Interviewer: The target is a YigZ family protein from a Clostridiales bacterium: MKTYRYVDGEFEVKIEIKRSIFIATVKGELNAGEAEDFVKSVRKKYPDATHNCYAYVGDELGNVTRFSDDGEPSGTAGQPILDVLRKQNIVKTAIVVTRYFGGIKLGAGGLVGAYSQTAADAVKAGKISQKVESALVEIRADYPTHATVEKYLRKSGVLIDDITYGNDVTSKVYVALDEKNAFIEGVNEASLGRANVVDTGVVCFKKLG

The starting design is a 75-residue minibinder: QGWRLYVRELGEDGETALVLEFPDGSVILMQLPDFDLDDEEARRAALIEFLRRLLADASPEDAEIIREALRAVER

Computed backbone of the complex, before any changes:
């Protein structure tokens, strides 16, 4: 079953360490291009900051990453931020950690700790959601049959995307891809074969419920 | 030129990363499971494909750097 975890929404936290102010801004459900746009937007929000360091994971598989120390010593900011995402298996998510230097140097270990702590705090303040590779299935039934089908749908852990009421009722649902065939069989059994079930062939990642 | 393009081995698992360092100091890394680039031609082809994938979604600023790197590898 192909799934991925991501930060659901945009969150910001602020901490102070040895007179320096660290502001972590996290946003998820981003591809690489959207993550770049997000980084630019945070840098515009804090244009006078001493550093706007960042990391992101830009794909569902976690294979393509980007990070930047933005003038901090090499390896002290970008990689620690990225490690926060890696450790929690979070993808499609960007974190920018903005620093206003307060006049007290932290040293390399202190910087690693500060960037890691601030990034982790932002993720903790956020909400982690999961998406599952899912198939779109279309179910057409008359009104009495639909009543039975809907009861089955509500307990099957699918995402009901749309229900259209016309001469008959058409339901569009997303089901986990590796559960698709069993789901279709279950709909046919629940409806005594009276529902028309169509596998559309559409597959995408969805937050199932 | 200010950019660097290279292949790096990751850990003892033999995993490999394709790396592009930008002039601004940022780094893009693409991790390849089951890396099987044991000759120079295969590595060069992988770097070309990596850069083409990056270019597809690149900002205008990044695209200029990526195209420059791509031209250098394709020579």
């Amino acid at each position: 079953m192909k799934t991925y975890r991501y930060v659901d929404g945009e969150f910001e936290v602020k901490i102070e360490i040895k007179r320096s102010i660290f502001i972590a801004t996290v946003k998820g459900e981003l591809n690489a291009g959207e993550a770049e746009d997000f980084v630019k937007s945070v840098r515009k929000k804090y244009p006078d900051a001493t550093h706007n360091c960042y990391a992101y994971v830009g794909d569902e598989l976690g294979n393509v990453t980007r990070f930047s120390d933005d003038g901090e010593p090499s390896g002290t900011a970008g990689q620690p931020i990225l490690d926060v995402l890696r450790k929690q298996n979070i993808v499609k998510t960007a974190i920018v950690v903005t620093r206003y230097f307060g006049g007290i140097k932290l040293g390399a270990g202190g910087l690693v700790g500060a960037y890691s702590q601030t990034a982790a705090d932002a993720v903790k303040a956020g909400k982690i959601s999961q998406k599952v590779e899912s198939a779109l299935v279309e179910i057409r039934a008359d009104y009495p049959t639909h009543a039975t089908v809907e009861k089955y749908l509500r307990k099957s852990g699918v995402l009901i995307d749309d229900i259209t009421y016309g001469n008959d009722v058409t339901s569009k649902v997303y089901v986990a891809l590796d559960e698709k065939n069993a789901f279709i069989e279950g709909v046919n059994e629940a409806s005594l074969g009276r529902a028309n079930v169509v596998d559309t062939g559409v597959v995408c990642f969805k937050k199932l419920g | 030129q200010g950019w660097r393009l290279y292949v790096r081995e990751l850990g003892e698992d033999g995993e490999t990363a394709l790396v592009l360092e930008f002039p601004d100091g940022s780094v893009i890394l693409m991790q390849l499971p089951d890396f099987d680039l044991d000759d120079e031609e295969a590595r060069r082809a992988a770097l070309i494909e990596f850069l083409r994938r990056l270019l597809a979604d690149a900002s205008p600023e990044d695209a200029e750097i990526i195209r420059e790197a791509l031209r250098a590898v394709e020579r």

Where do they meet?

Designer: The binder's third strand pairs with target N63, T65 and F67 through backbone hydrogen bonds. Binder F22, S26, I28 and D62 gather around target R66, with a target helix carrying E36 nearby. Every structure and outcome here comes from computation, not from an assay.

Interviewer: Is L10E+L29T+M30Q predicted to bind more strongly than the starting design?

Designer: No, weaker. Binder position 10, on the first strand, has no steady contact either way. On the pairing strand, T29 keeps the backbone bond to target T65, and Q30 still rests against target V64. Replacing three hydrophobic side chains with polar ones may cost stability, but the contacts don't explain the drop.

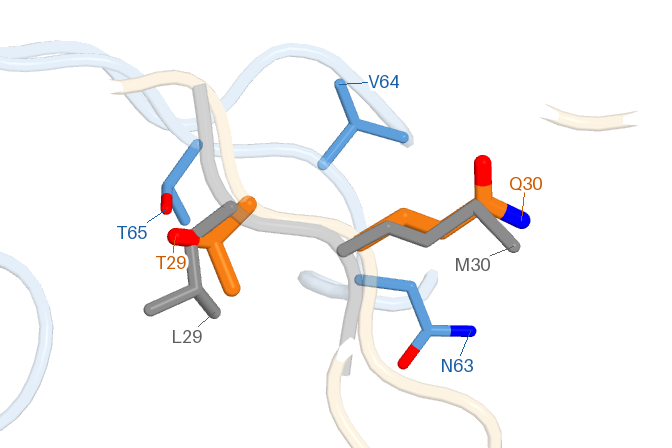
L29T and M30Q beside target N63, V64 and T65, with old side chains gray, new ones orange and target residues blue. Only one of the repeated predictions is pictured each time, with dashes for its possible hydrogen bonds; a bond that most other predictions lack is treated as absent in the text.

Interviewer: Would V27E+M30F+E61H be expected to bind less well?

Designer: Yes, less well. Binder E27 keeps valine's contacts with target F67, F30 reaches target N63 as well as V64, and H61, in the second helix, loses a faint contact with target K40. A charge against an aromatic ring may be unfavorable, though no edit is isolated.

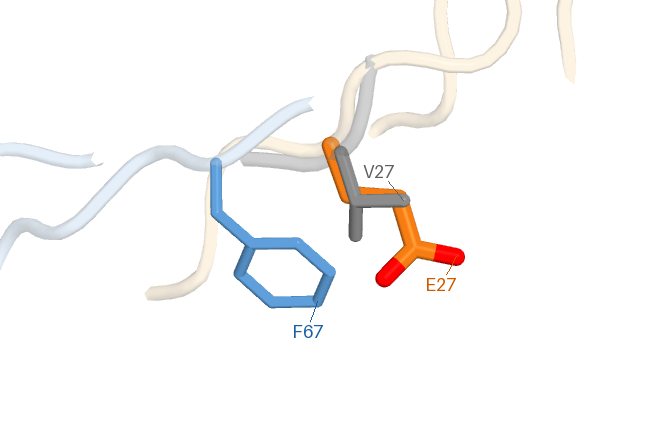
V27E beside target F67.

Interviewer: Does Q31H retain less predicted affinity?

Designer: No, it holds more, and becomes the running best. The binder's glutamine offered only a backbone bond to target N63. Histidine keeps that, lies against target N63, T65 and R86, and hydrogen-bonds to the last two. Its flat, polar ring seems to suit this spot. Binder E15 also gains a salt bridge to target R86.

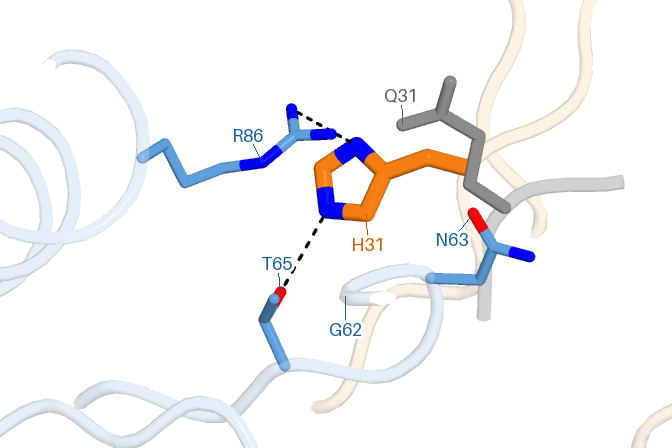
Q31H among target N63, T65 and R86.

Interviewer: Is M30W+D62Q a stronger binder in the predictions?

Designer: No, far weaker, with no reliable bound arrangement. Binder M30 only grazed target N63 and V64, while D62, in the second helix, formed a salt bridge with target R66. Tryptophan may crowd the strand pairing, and glutamine removes that charge, but I can't apportion the loss.

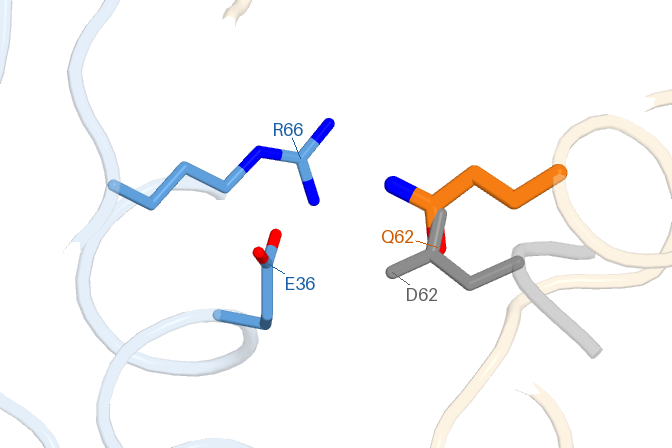
D62Q near target E36 and R66.

Interviewer: Would S59R be predicted to bind less well?

Designer: No, about as well, so it isn't kept. This binder loop serine had no lasting contact. Arginine reaches target E36 but also approaches the positive target K40, so attraction and repulsion may cancel.

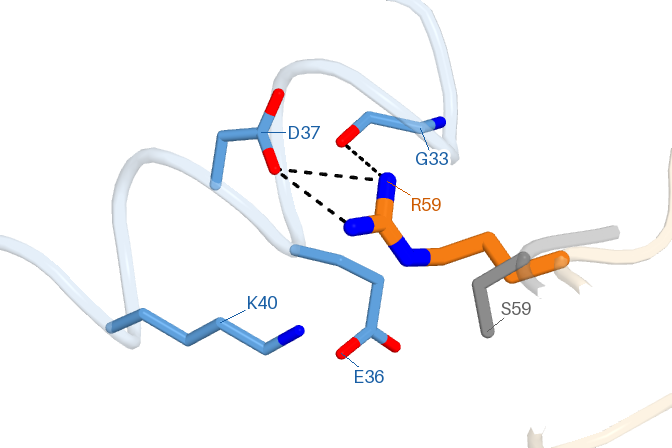
S59R near target E36, D37 and K40.

Interviewer: Does S26N+I28V+M30I retain less computed affinity?

Designer: Yes, far less, and its placement becomes uncertain. All three sit on the pairing strand, where binder S26 hydrogen-bonded to target R66 and I28 leaned against it. Disturbing both together could unsettle that arginine, though M30I may contribute.

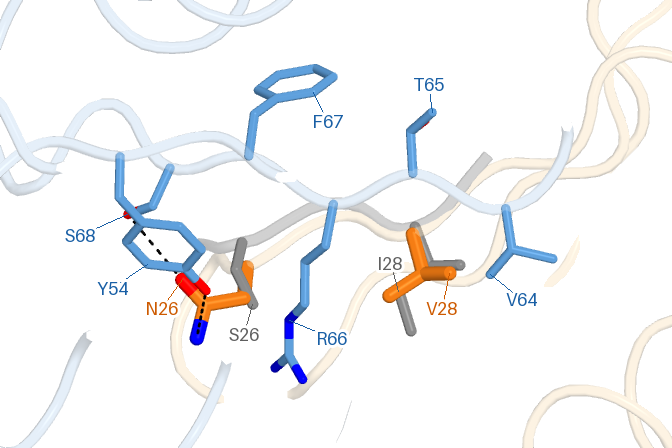
S26N and I28V along target V64 to S68.

Interviewer: Is L18A+D57E+S59R predicted to be stronger?

Designer: No, equivalent, and it is set aside. Binder positions 18, on the second strand, and 57, in the first helix, make no steady contact before or after. R59 forms a salt bridge with target D37 but remains near K40, while binder H31 loses its hydrogen bond to target T65.

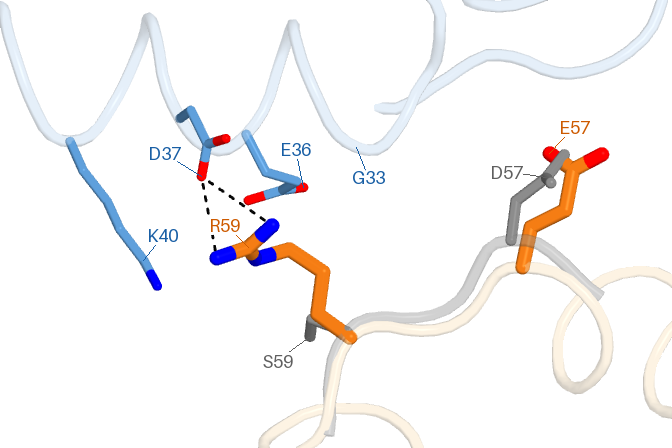
S59R and D57E near target G33, E36, D37 and K40.

Interviewer: Would D57E+S59R+D62S be expected to bind less well?

Designer: No, it would bind better, and all three carry forward. Binder E57 now touches target N31 and hydrogen-bonds to the backbone of A32 and G33. R59 settles along target G33, E36 and D37, forming a salt bridge with D37. Binder D62 paired with target R66 but sat near the like-charged E36, whereas S62 hydrogen-bonds to both. Removing that repulsion may let the loop settle, although the previous variant also carried L18A, so serine's share isn't isolated.

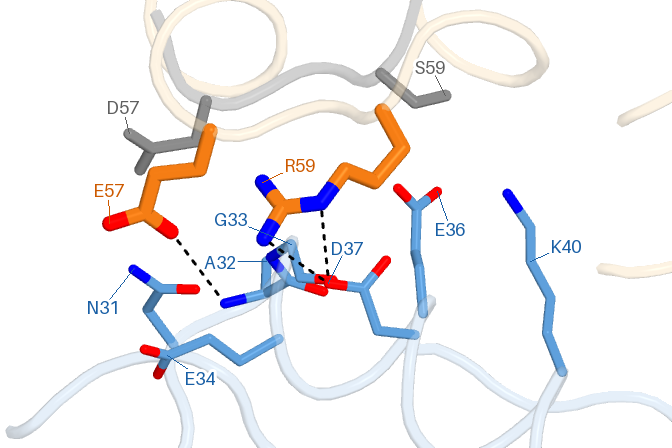
S59R and D57E beside target N31, A32, G33, E36 and D37.

Interviewer: Does E57V retain less predicted affinity than that running best?

Designer: Yes, it retains less. Valine still touches target N31, but the hydrogen bonds to A32 and G33 disappear, and binder R59 loses contacts with target E36. A longer, polar side chain seems better suited to this stretch of target backbone.

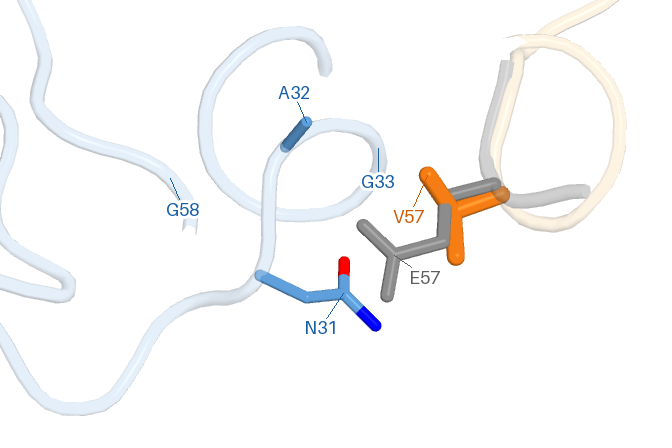
E57V beside target N31, A32 and G33.

Interviewer: Is E15Q+S26D modelled as a stronger binder?

Designer: No, weaker. Binder D26 trades serine's hydrogen bond to target R66 for a salt bridge and hydrogen-bonds to target Y54 and S68. But Q15, on the second strand, loses glutamate's light contact with target R86, and binder H31 lets go of R86 too. That loss may outweigh the new bonds.

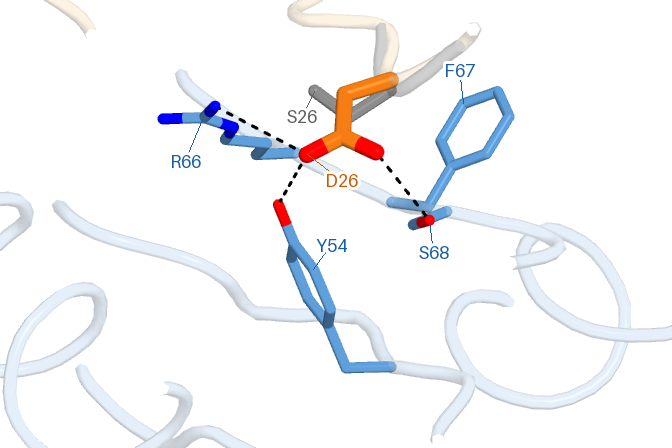
S26D among target Y54, R66 and S68.

Interviewer: Would S26L+R59T be predicted to bind less well?

Designer: Yes, far less well, with no dependable docking. Leucine cannot make binder S26's side-chain hydrogen bond to target R66, and threonine lacks the reach and charge that R59 brought to target D37. Either loss could be responsible.

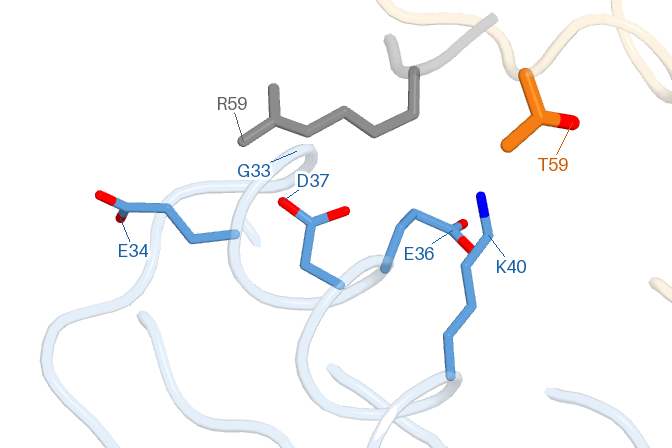
R59T near target G33, E36 and D37.

Interviewer: Does L54V+A56E+S62D retain less computed affinity?

Designer: Yes, less. In the binder's first helix, V54 loses leucine's light touch on target V64, and position 56 stays out of contact. D62 regains the salt bridge to target R66 but gives up serine's bond to E36. Binder R59 gains a salt bridge with target E36 yet nears R66, and E57 loses its hydrogen bonds, suggesting the whole patch shifts.

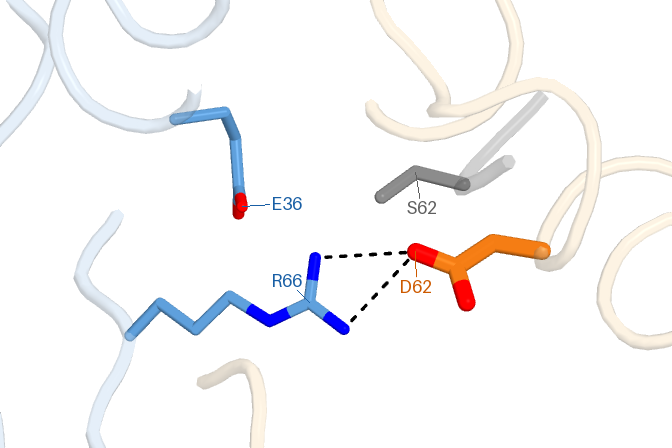
S62D near target E36 and R66.

Interviewer: Is L54A predicted to be stronger?

Designer: No, weaker. Alanine no longer reaches target V64, and binder M30 loses its contact there too. Leucine only brushed the target, so its bulk may matter more for supporting the binder's own fold.

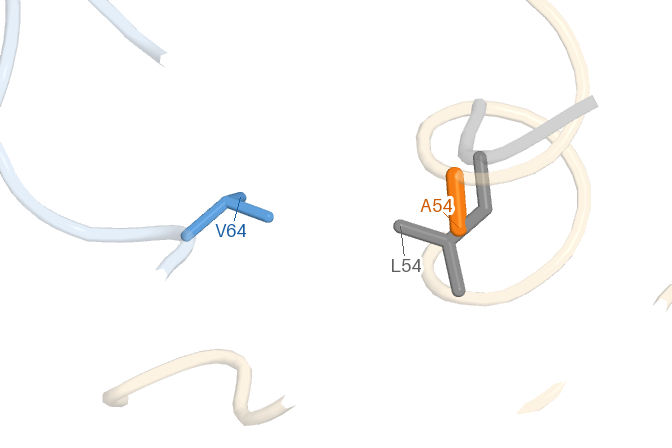
L54A near target V64.

Interviewer: Would I28T+L54I be expected to bind less well?

Designer: No, it would bind better, and becomes the running best. Binder I28 lay against target R66, whereas T28 only skims T65 and R66. I54 brushes target V64 as leucine did. Binder H31 gains packing against target T65, while M30 loses it against V64. These small shifts don't clearly explain the gain or favor either edit.

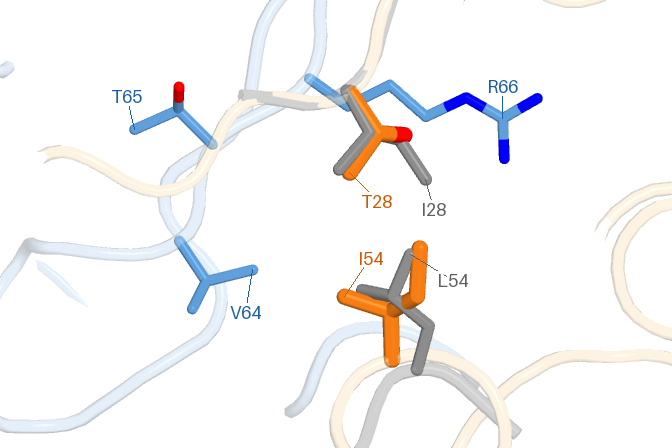
I28T and L54I beside target V64, T65 and R66.

Interviewer: Does F22L+E61R retain less predicted affinity?

Designer: Yes, far less. Binder F22, on the second strand, packed against target R66, which leucine hardly reaches. R61 loses glutamate's faint contact with target K40, and binder S26 and E57 shed contacts too. Aromatic rings make good partners for arginine, so losing one is a plausible cause, though not an isolated one.

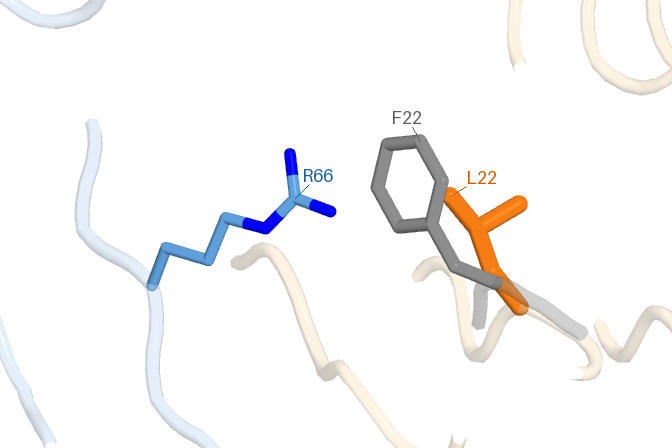
F22L beside target R66.

Interviewer: Is L29I+E61K+S62T a stronger binder in the predictions?

Designer: No, equivalent, so the running best stands. Binder I29 keeps leucine's backbone bond to target T65 and its packing on F67. K61 loses the faint contact with target K40, and T62 hydrogen-bonds to target E36 but no longer to R66. Together these changes appear tolerated.

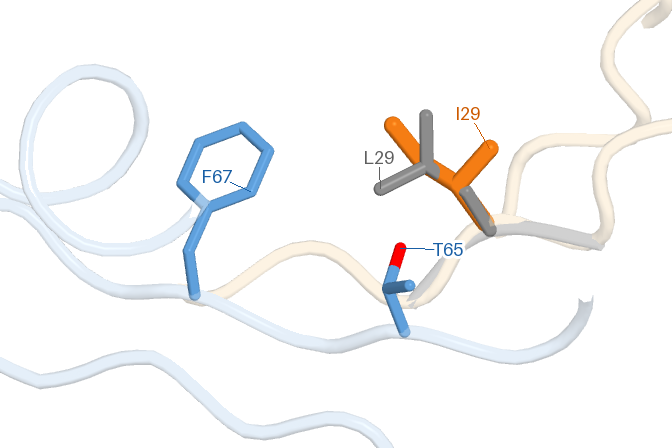
L29I beside target T65 and F67.

Interviewer: Which design comes out best overall?

Designer: The one carrying I28T+Q31H+L54I+D57E+S59R+D62S, predicted to bind far better than the start, with a confidently modelled interface: QGWRLYVRELGEDGETALVLEFPDGSVTLMHLPDFDLDDEEARRAALIEFLRRILAEARPESAEIIREALRAVER

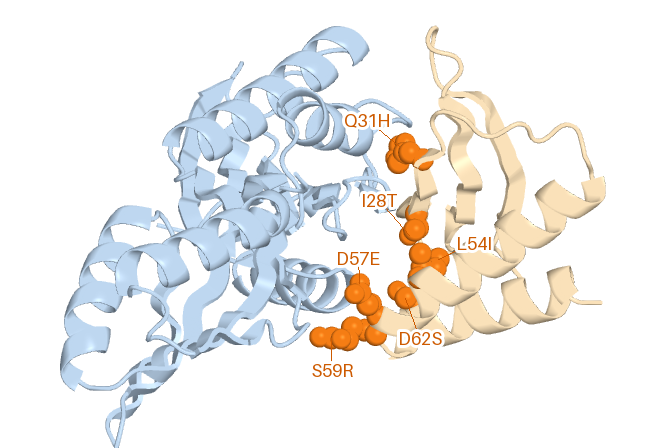
The final complex, with the target pale blue, the binder pale orange and side chains that differ from the start as orange spheres.

Interviewer: What does this target want from a binder?

Designer: The predictions favor a strand paired through binder positions 27, 29 and 31, with hydrophobic side chains at 27 and 29 against target F67. Histidine at 31, the clearest single gain, joins binder E15 at target R86. Around target R66, they favor an aromatic ring at binder 22 and small hydroxyl side chains at 26 and 62. Binder E57 and R59, in combination with S62, engage the target from N31 to D37, and binder R53 forms a salt bridge with target D59.

They disfavor shrinking the hydrophobic residue at binder 54 or putting valine at 57. Replacing F22 or S26, or restoring aspartate at 62, also looks risky, though those edits appear only in combinations. A new salt bridge by itself is no guarantee of better predicted binding.